Side-chain changes in a nanobody designed against a PqqD family protein

The target is a PqqD family protein from Pseudomonadota, possibly one domain of a longer chain. The site addressed by the binder, a nanobody, is a largely hydrophobic surface of beta strands with adjoining helices and loops.

Target sequence: MPVLQDSSVLALSEGVSYQSLGEGEGGVVLHIESGQLFTCNDTTSAFLSAIDGRRSFQELVRTLLEMFDVSEEKLRSDLIALAEQLQQEGIVTIQ

Starting nanobody: QVQLQESGGGLVQAGGSLTLSCAVSGLTFKILLNGWFRQAPGKEREFVAAIISSGGFQYYTDSVKGRFTISRDNAKNTVFLQMNSLKPEDTAVYYCAALIRDEDKEDEPLVRLAYWGQGTQVTVSS

Here is the predicted structure of the unmutated complex.
Amino acid sequence: MPVLQDSSVLALSEGVSYQSLGEGEGGVVLHIESGQLFTCNDTTSAFLSAIDGRRSFQELVRTLLEMFDVSEEKLRSDLIALAEQLQQEGIVTIQ
Amino acid sequence: QVQLQESGGGLVQAGGSLTLSCAVSGLTFKILLNGWFRQAPGKEREFVAAIISSGGFQYYTDSVKGRFTISRDNAKNTVFLQMNSLKPEDTAVYYCAALIRDEDKEDEPLVRLAYWGQGTQVTVSS
């Protein structure tokens, strides 16, 4: 499993669908080929919404920092853990 | 506390149709997504279809697209799977699943759900 770096570019894995449930309502993730279904919180929803296969992890951090009232240090720590979890579940890949 | 009960399974000839129903009950809950899965003998359970309870987003595995339709009656907390043009390969136990908003896990980044029904057998004969 590749190690996440600030320059890493993230993409949703093939066959993964993400759907927002509305502002403040989080979202759902569907991995069709594996049949895995997840609910996710607002931070994960915002993170998945910002992934476009072109933005680096550092750019994703900057994008989410504008949306949440939190220190950059705390946000980075949370997003590193989140990205690693999403990789483990096959939801996100590093390109 | 959340209970799911499937009905509508049975024996049907190839090319035929069946409608599965899944009644969802419980004390208090908010359903975010309903799904249907199936498991044939000797195989792992596989995804069939899902519907987001808030709207018109529906998902299907490739082998059932165009033949199966998932729908939901929000007033009755019931989800349906209309199965047309059935094939022997569709023979399986069909399970209903639900993703529920759990107040104790609202802050969790990613929660793998499900509440599952007991299953209903669908047998398609040639």

Every structure and outcome described here is computed, and none is measured. Residues are numbered sequentially along each chain, without an antibody scheme. Each variant is built on the parent sequence, meaning the best design so far.

The first variant combines L32F in CDR1 with Y59F in CDR2. The binder's Leu32 rests against target Leu21 and Thr39, and its Tyr59 against target Ser17 and Leu30. Compared with the parent sequence, the variant shows a predicted loss of affinity and is dropped. Phe32 keeps the same partners, while Phe59 trades its own for target Gln19. Either the added bulk or the missing hydroxyl could be responsible.

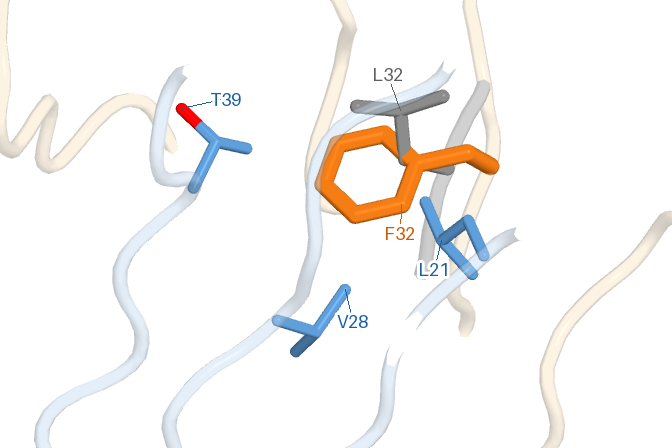
L32F with target Leu21, Val28 and Thr39, showing the old side chain in gray, the new one in orange and target residues in blue. Throughout, dashed lines are the polar contacts of just the one model drawn; a bond that most other predictions lack is treated as absent in the text.

The change R112S replaces a CDR3 arginine that lies against target Gln36 and Phe38 and forms a salt bridge with Glu89. Predicted affinity is higher, and R112S enters the parent sequence. The serine loses the salt bridge but still touches target Phe38 and adds a hydrogen bond to the backbone of Leu37. A short polar group seems to suit this strand better than a long, flexible charged one.

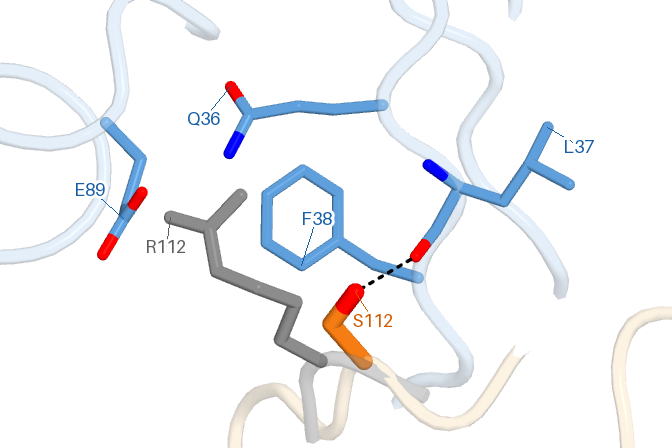
R112S with target Gln36, Leu37, Phe38 and Glu89.

Nearby in CDR3, L110F alters a leucine lodged among target Phe38, Gln85, Leu86 and Ile91. Set against the parent sequence, its modelled binding is inferior, so leucine stays. The ring keeps those neighbors and also reaches target Cys40, Leu82 and Glu89. The wider contact does not explain the loss, although a rigid ring may fit awkwardly between strand and helix.

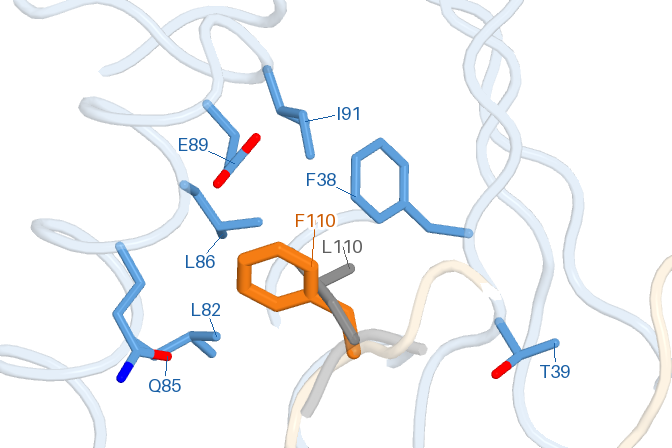
L110F with target Phe38, Thr39, Leu82, Gln85, Leu86, Glu89 and Ile91.

The change L99D concerns a CDR3 leucine that covers target Val28, Leu37, Phe38 and Thr39. With aspartate here, the binder is predicted to be a far looser partner, and the change is discarded. Asp99 hydrogen bonds to target Thr39 but leaves the other three, and the whole binder shifts. The likely cause is a charge placed on a nonpolar patch, which offers little in return for the water a carboxylate must shed.

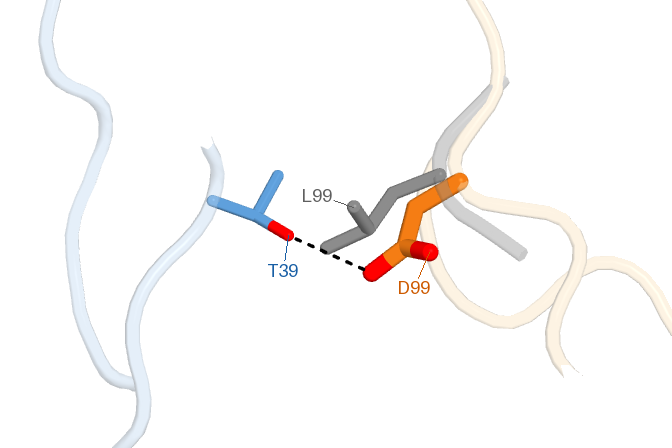
L99D with target Thr39, the old binder being superimposed on the new pose.

In S112W, tryptophan replaces the serine that bonds to the backbone of target Leu37 and touches Phe38. The computed association deteriorates sharply, and serine is retained. Trp112 lies against target Gln36, Leu37 and Phe38, but the hydrogen bond is gone and the binder's Leu99 loses touch with Phe38. The large ring probably disturbs its neighbors as well as giving up a useful polar contact.

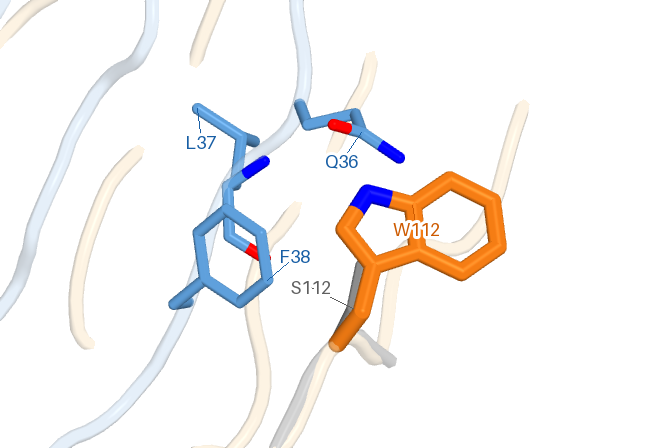
S112W with target Gln36, Leu37 and Phe38.

The change L32A shortens the CDR1 leucine, which now touches target Leu21, Val28 and Thr39. The predicted effect is an increase in binding, and L32A is carried forward. Alanine only grazes those residues, so added contact cannot explain the gain. A smaller side chain may let the rest of the binder settle more comfortably, which would also fit the earlier result with phenylalanine.

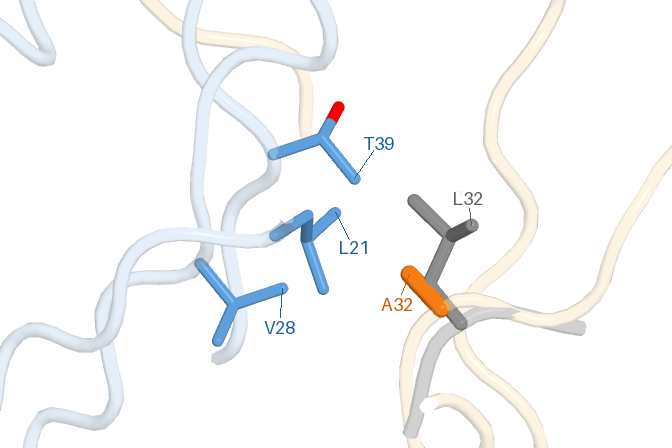
L32A with target Leu21, Val28 and Thr39.

The next variant pairs Q58T in CDR2 with I100V in CDR3. The binder's Gln58 has no lasting contact with the target, and its Ile100 only brushes target Thr39. Relative to the parent sequence, the pair shows a gain in predicted affinity, and both are kept. The new residues are as peripheral as the old, but binder Lys30 gains a salt bridge to target Glu25, and binder Arg101 now leans on target Thr39. The benefit may be indirect and cannot be assigned to either change.

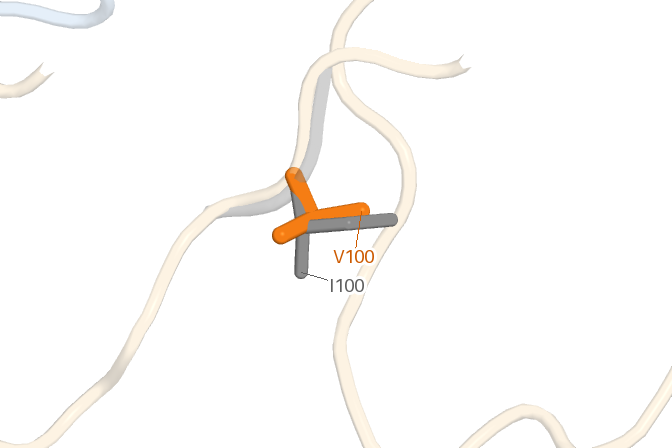
I100V, with no target residue near enough to be drawn.

Two CDR3 changes, R101K and A114L, come together. The binder's Arg101 holds target Glu25 by a salt bridge and a bond to its backbone, and also touches Thr39, while its Ala114 has no regular partner. Computed affinity is higher, and both changes join the parent sequence. Lys101 keeps only the salt bridge, and Leu114 lightly touches target Leu37. Elsewhere, binder Leu33 gains target Leu30 while some other contacts lapse, leaving the source of the gain unclear.

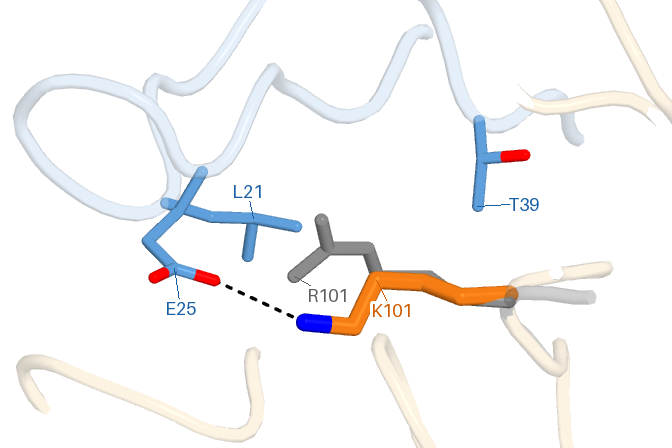
R101K with target Leu21, Glu25 and Thr39.

The changes P109Y and L110T alter adjacent CDR3 residues. The binder's Pro109 bonds through its backbone to target Asn41 and Thr44 and touches Leu82 and Gln85, while its Leu110 sits among target Phe38, Leu86, Glu89 and Ile91. Modelled binding is far inferior to that of the parent sequence, and neither change is kept. Tyr109 finds contacts that include target Phe38 and Cys40 but lacks the proline's hydrogen bonds, and Thr110 hardly reaches the target. Binder Val111 also loses its backbone bonds to target Thr39. Together the changes appear to undo both the loop's backbone pairing and its hydrophobic anchor.

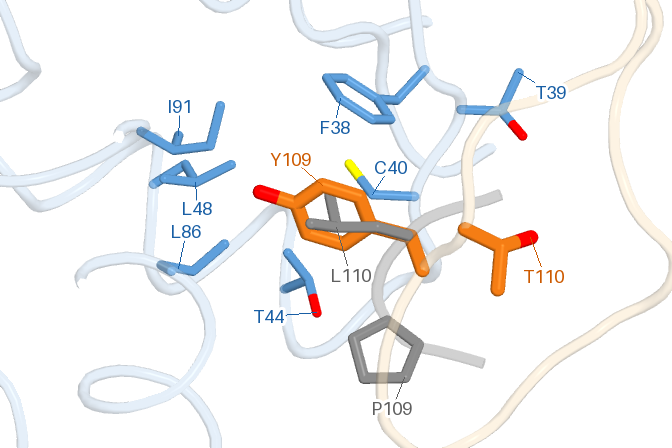
P109Y and L110T with target residues including Phe38, Thr39, Cys40, Thr44 and Leu86.

Another variant joins K30R in CDR1 to F57I in CDR2. The binder's Lys30 now has no persistent contact, and its Phe57 rests on target Gln19. The predicted association seems to hold, and the parent sequence stands. Arg30 likewise finds no partner, and Ile57 still meets Gln19, suggesting that a ring is unnecessary there. Hydrogen bonds from binder Ser54 and Tyr59 disappear at no evident net cost.

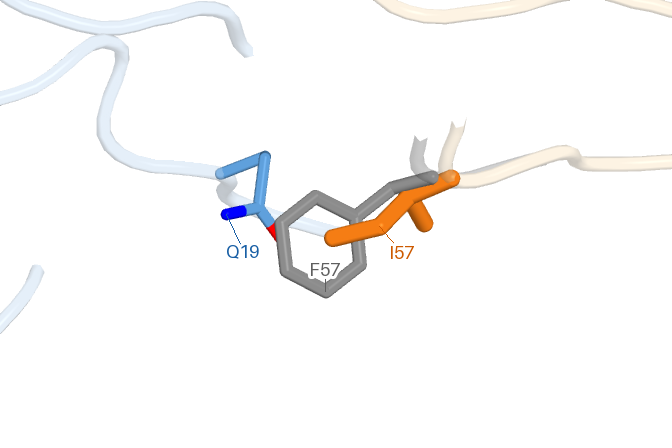
F57I with target Gln19.

Next, S54V in CDR2 accompanies L99D. The binder's Ser54 bonds to the backbone of target Leu21, and its Leu99 spans target Val28, Leu37, Phe38 and Thr39. The computed effect is a decrease in binding, and the pair is dropped. Val54 touches Leu21 without the hydrogen bond, while Asp99 touches Leu37 and bonds to the backbone of Phe38. Given its effect alone, the aspartate is the likely cause, and the valine's part is uncertain.

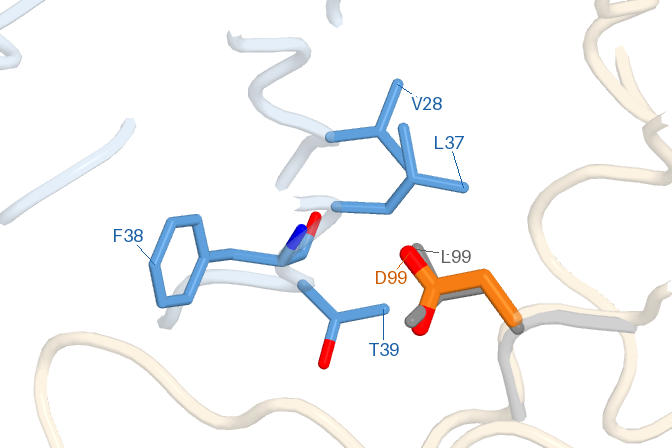
L99D with target Val28, Leu37, Phe38 and Thr39.

The change F57Q puts a polar amide in place of the ring lying on target Gln19. Compared with the parent sequence, the variant shows essentially no change in predicted affinity and is not adopted. Gln57 keeps the contact, which apparently depends little on hydrophobicity.

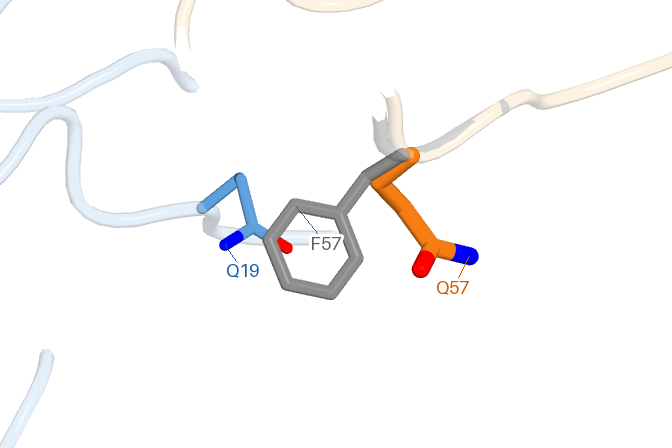
F57Q with target Gln19.

The pair K101R and S112N changes the lysine that bridges to target Glu25 and the serine that meets target Leu37 and Phe38. Predicted affinity is similar, so the parent sequence remains. Arg101 keeps the salt bridge and regains its bond to the Glu25 backbone and its contact with target Thr39. Asn112 reproduces the serine's contacts, including the bond to the Leu37 backbone. Each replacement seems to preserve the essential chemistry, though opposing effects could cancel.

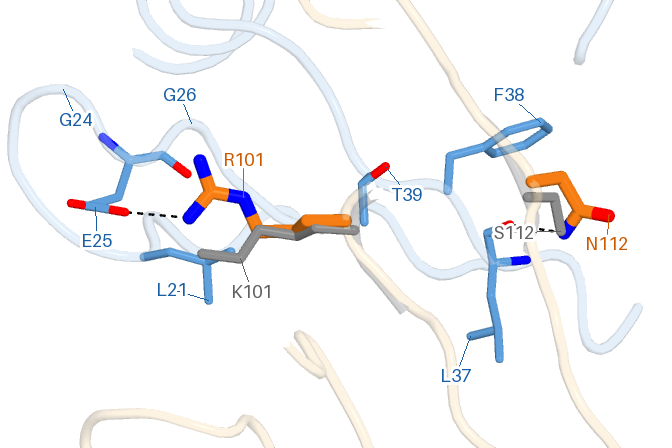
K101R and S112N with target residues including Glu25, Leu37, Phe38 and Thr39.

The changes E106A and D107G remove two acidic groups from CDR3. The binder's Glu106 skims target Asn41, and its Asp107 bonds to that residue through its own backbone. The variant is expected to be an essentially unchanged partner and is not carried forward. Ala106 and Gly107 make the same contacts, presumably because neither requires a carboxylate.

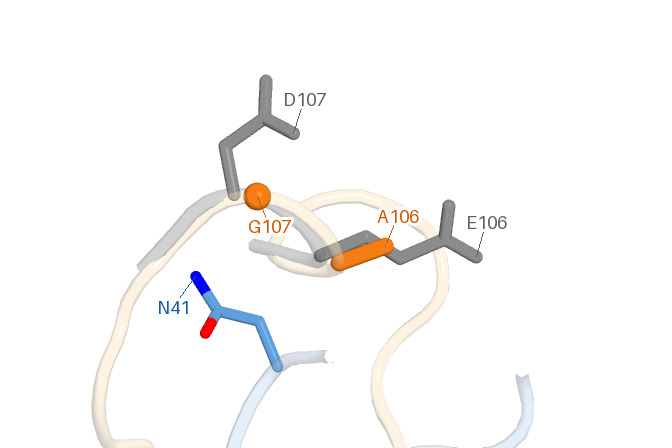
E106A and D107G with target Asn41.

In F57V, a small branched side chain replaces the phenylalanine on target Gln19. Its modelled binding is indistinguishable from that of the parent sequence, which is retained. Valine also reaches Gln19, as isoleucine and glutamine do, so this position appears tolerant of both size and polarity.

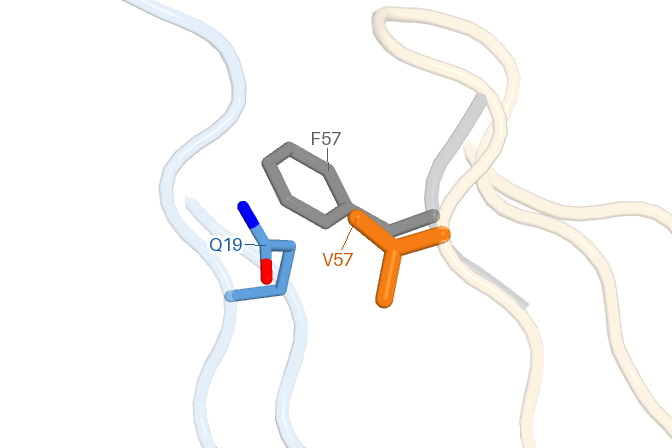
F57V with target Gln19.

The change Y59K replaces a tyrosine that touches target Ser17 and Leu30 and hydrogen bonds to Gln19. The computed association seems to hold, and tyrosine stays. Lys59 bonds to target Ser17 instead and lies along Leu30 and Ile32, while neighboring contacts rearrange. Like tyrosine, and unlike phenylalanine, lysine has a nonpolar stem with a polar tip, which may be what this position needs.

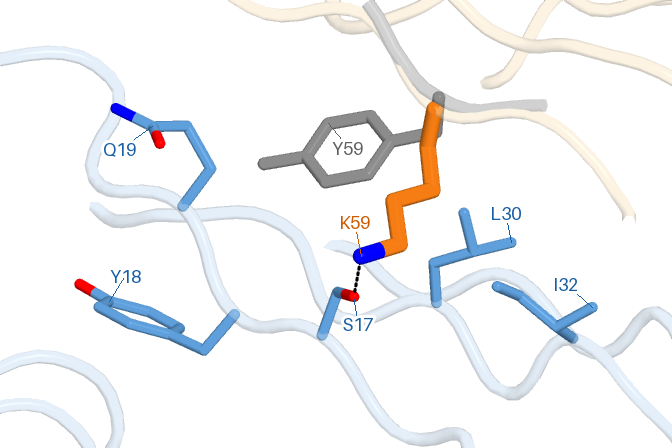
Y59K with target Ser17, Tyr18, Gln19, Leu30 and Ile32.

The best design overall carries L32A, Q58T, I100V, R101K, R112S and A114L. It is predicted to bind far better than the starting nanobody, and its interface is modelled with confidence.

Final sequence: QVQLQESGGGLVQAGGSLTLSCAVSGLTFKIALNGWFRQAPGKEREFVAAIISSGGFTYYTDSVKGRFTISRDNAKNTVFLQMNSLKPEDTAVYYCAALVKDEDKEDEPLVSLLYWGQGTQVTVSS

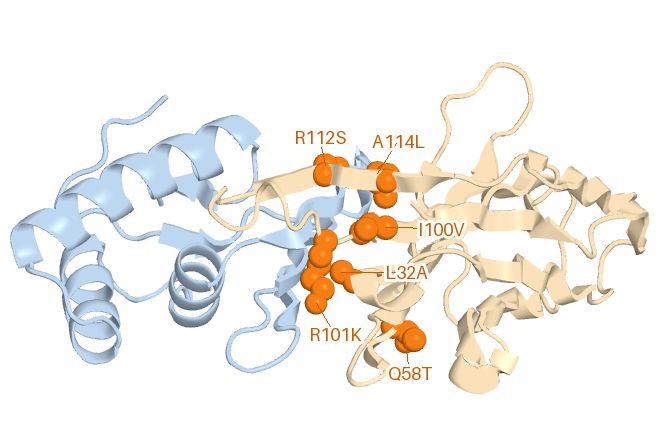
The final complex, with the target in pale blue, the binder in pale orange and side chains that differ from the start as orange spheres.

The predictions favor a binder whose CDR3 carries the interface. Its Leu99 covers the target's nonpolar patch of Val28, Leu37 and Phe38, and its Leu110 fits between target Phe38 and the helix bearing Leu86. The backbones of binder Pro109 and Val111 pair with target Asn41 and Thr39. Binder position 112 does best with a small polar residue that bonds to the backbone of target Leu37, and either lysine or arginine at 101 can meet target Glu25.

Around this core, binder Leu33, Phe37, Phe47 and Ile52 supply further nonpolar contact, although none is varied here. The predictions favor a small residue at binder position 32 and, less certainly, a polar tip at 59, while allowing latitude at 57, 106 and 107. They disfavor aspartate at 99, aromatic bulk at 110 or 112, and changes that break the backbone pairing of CDR3 with the target.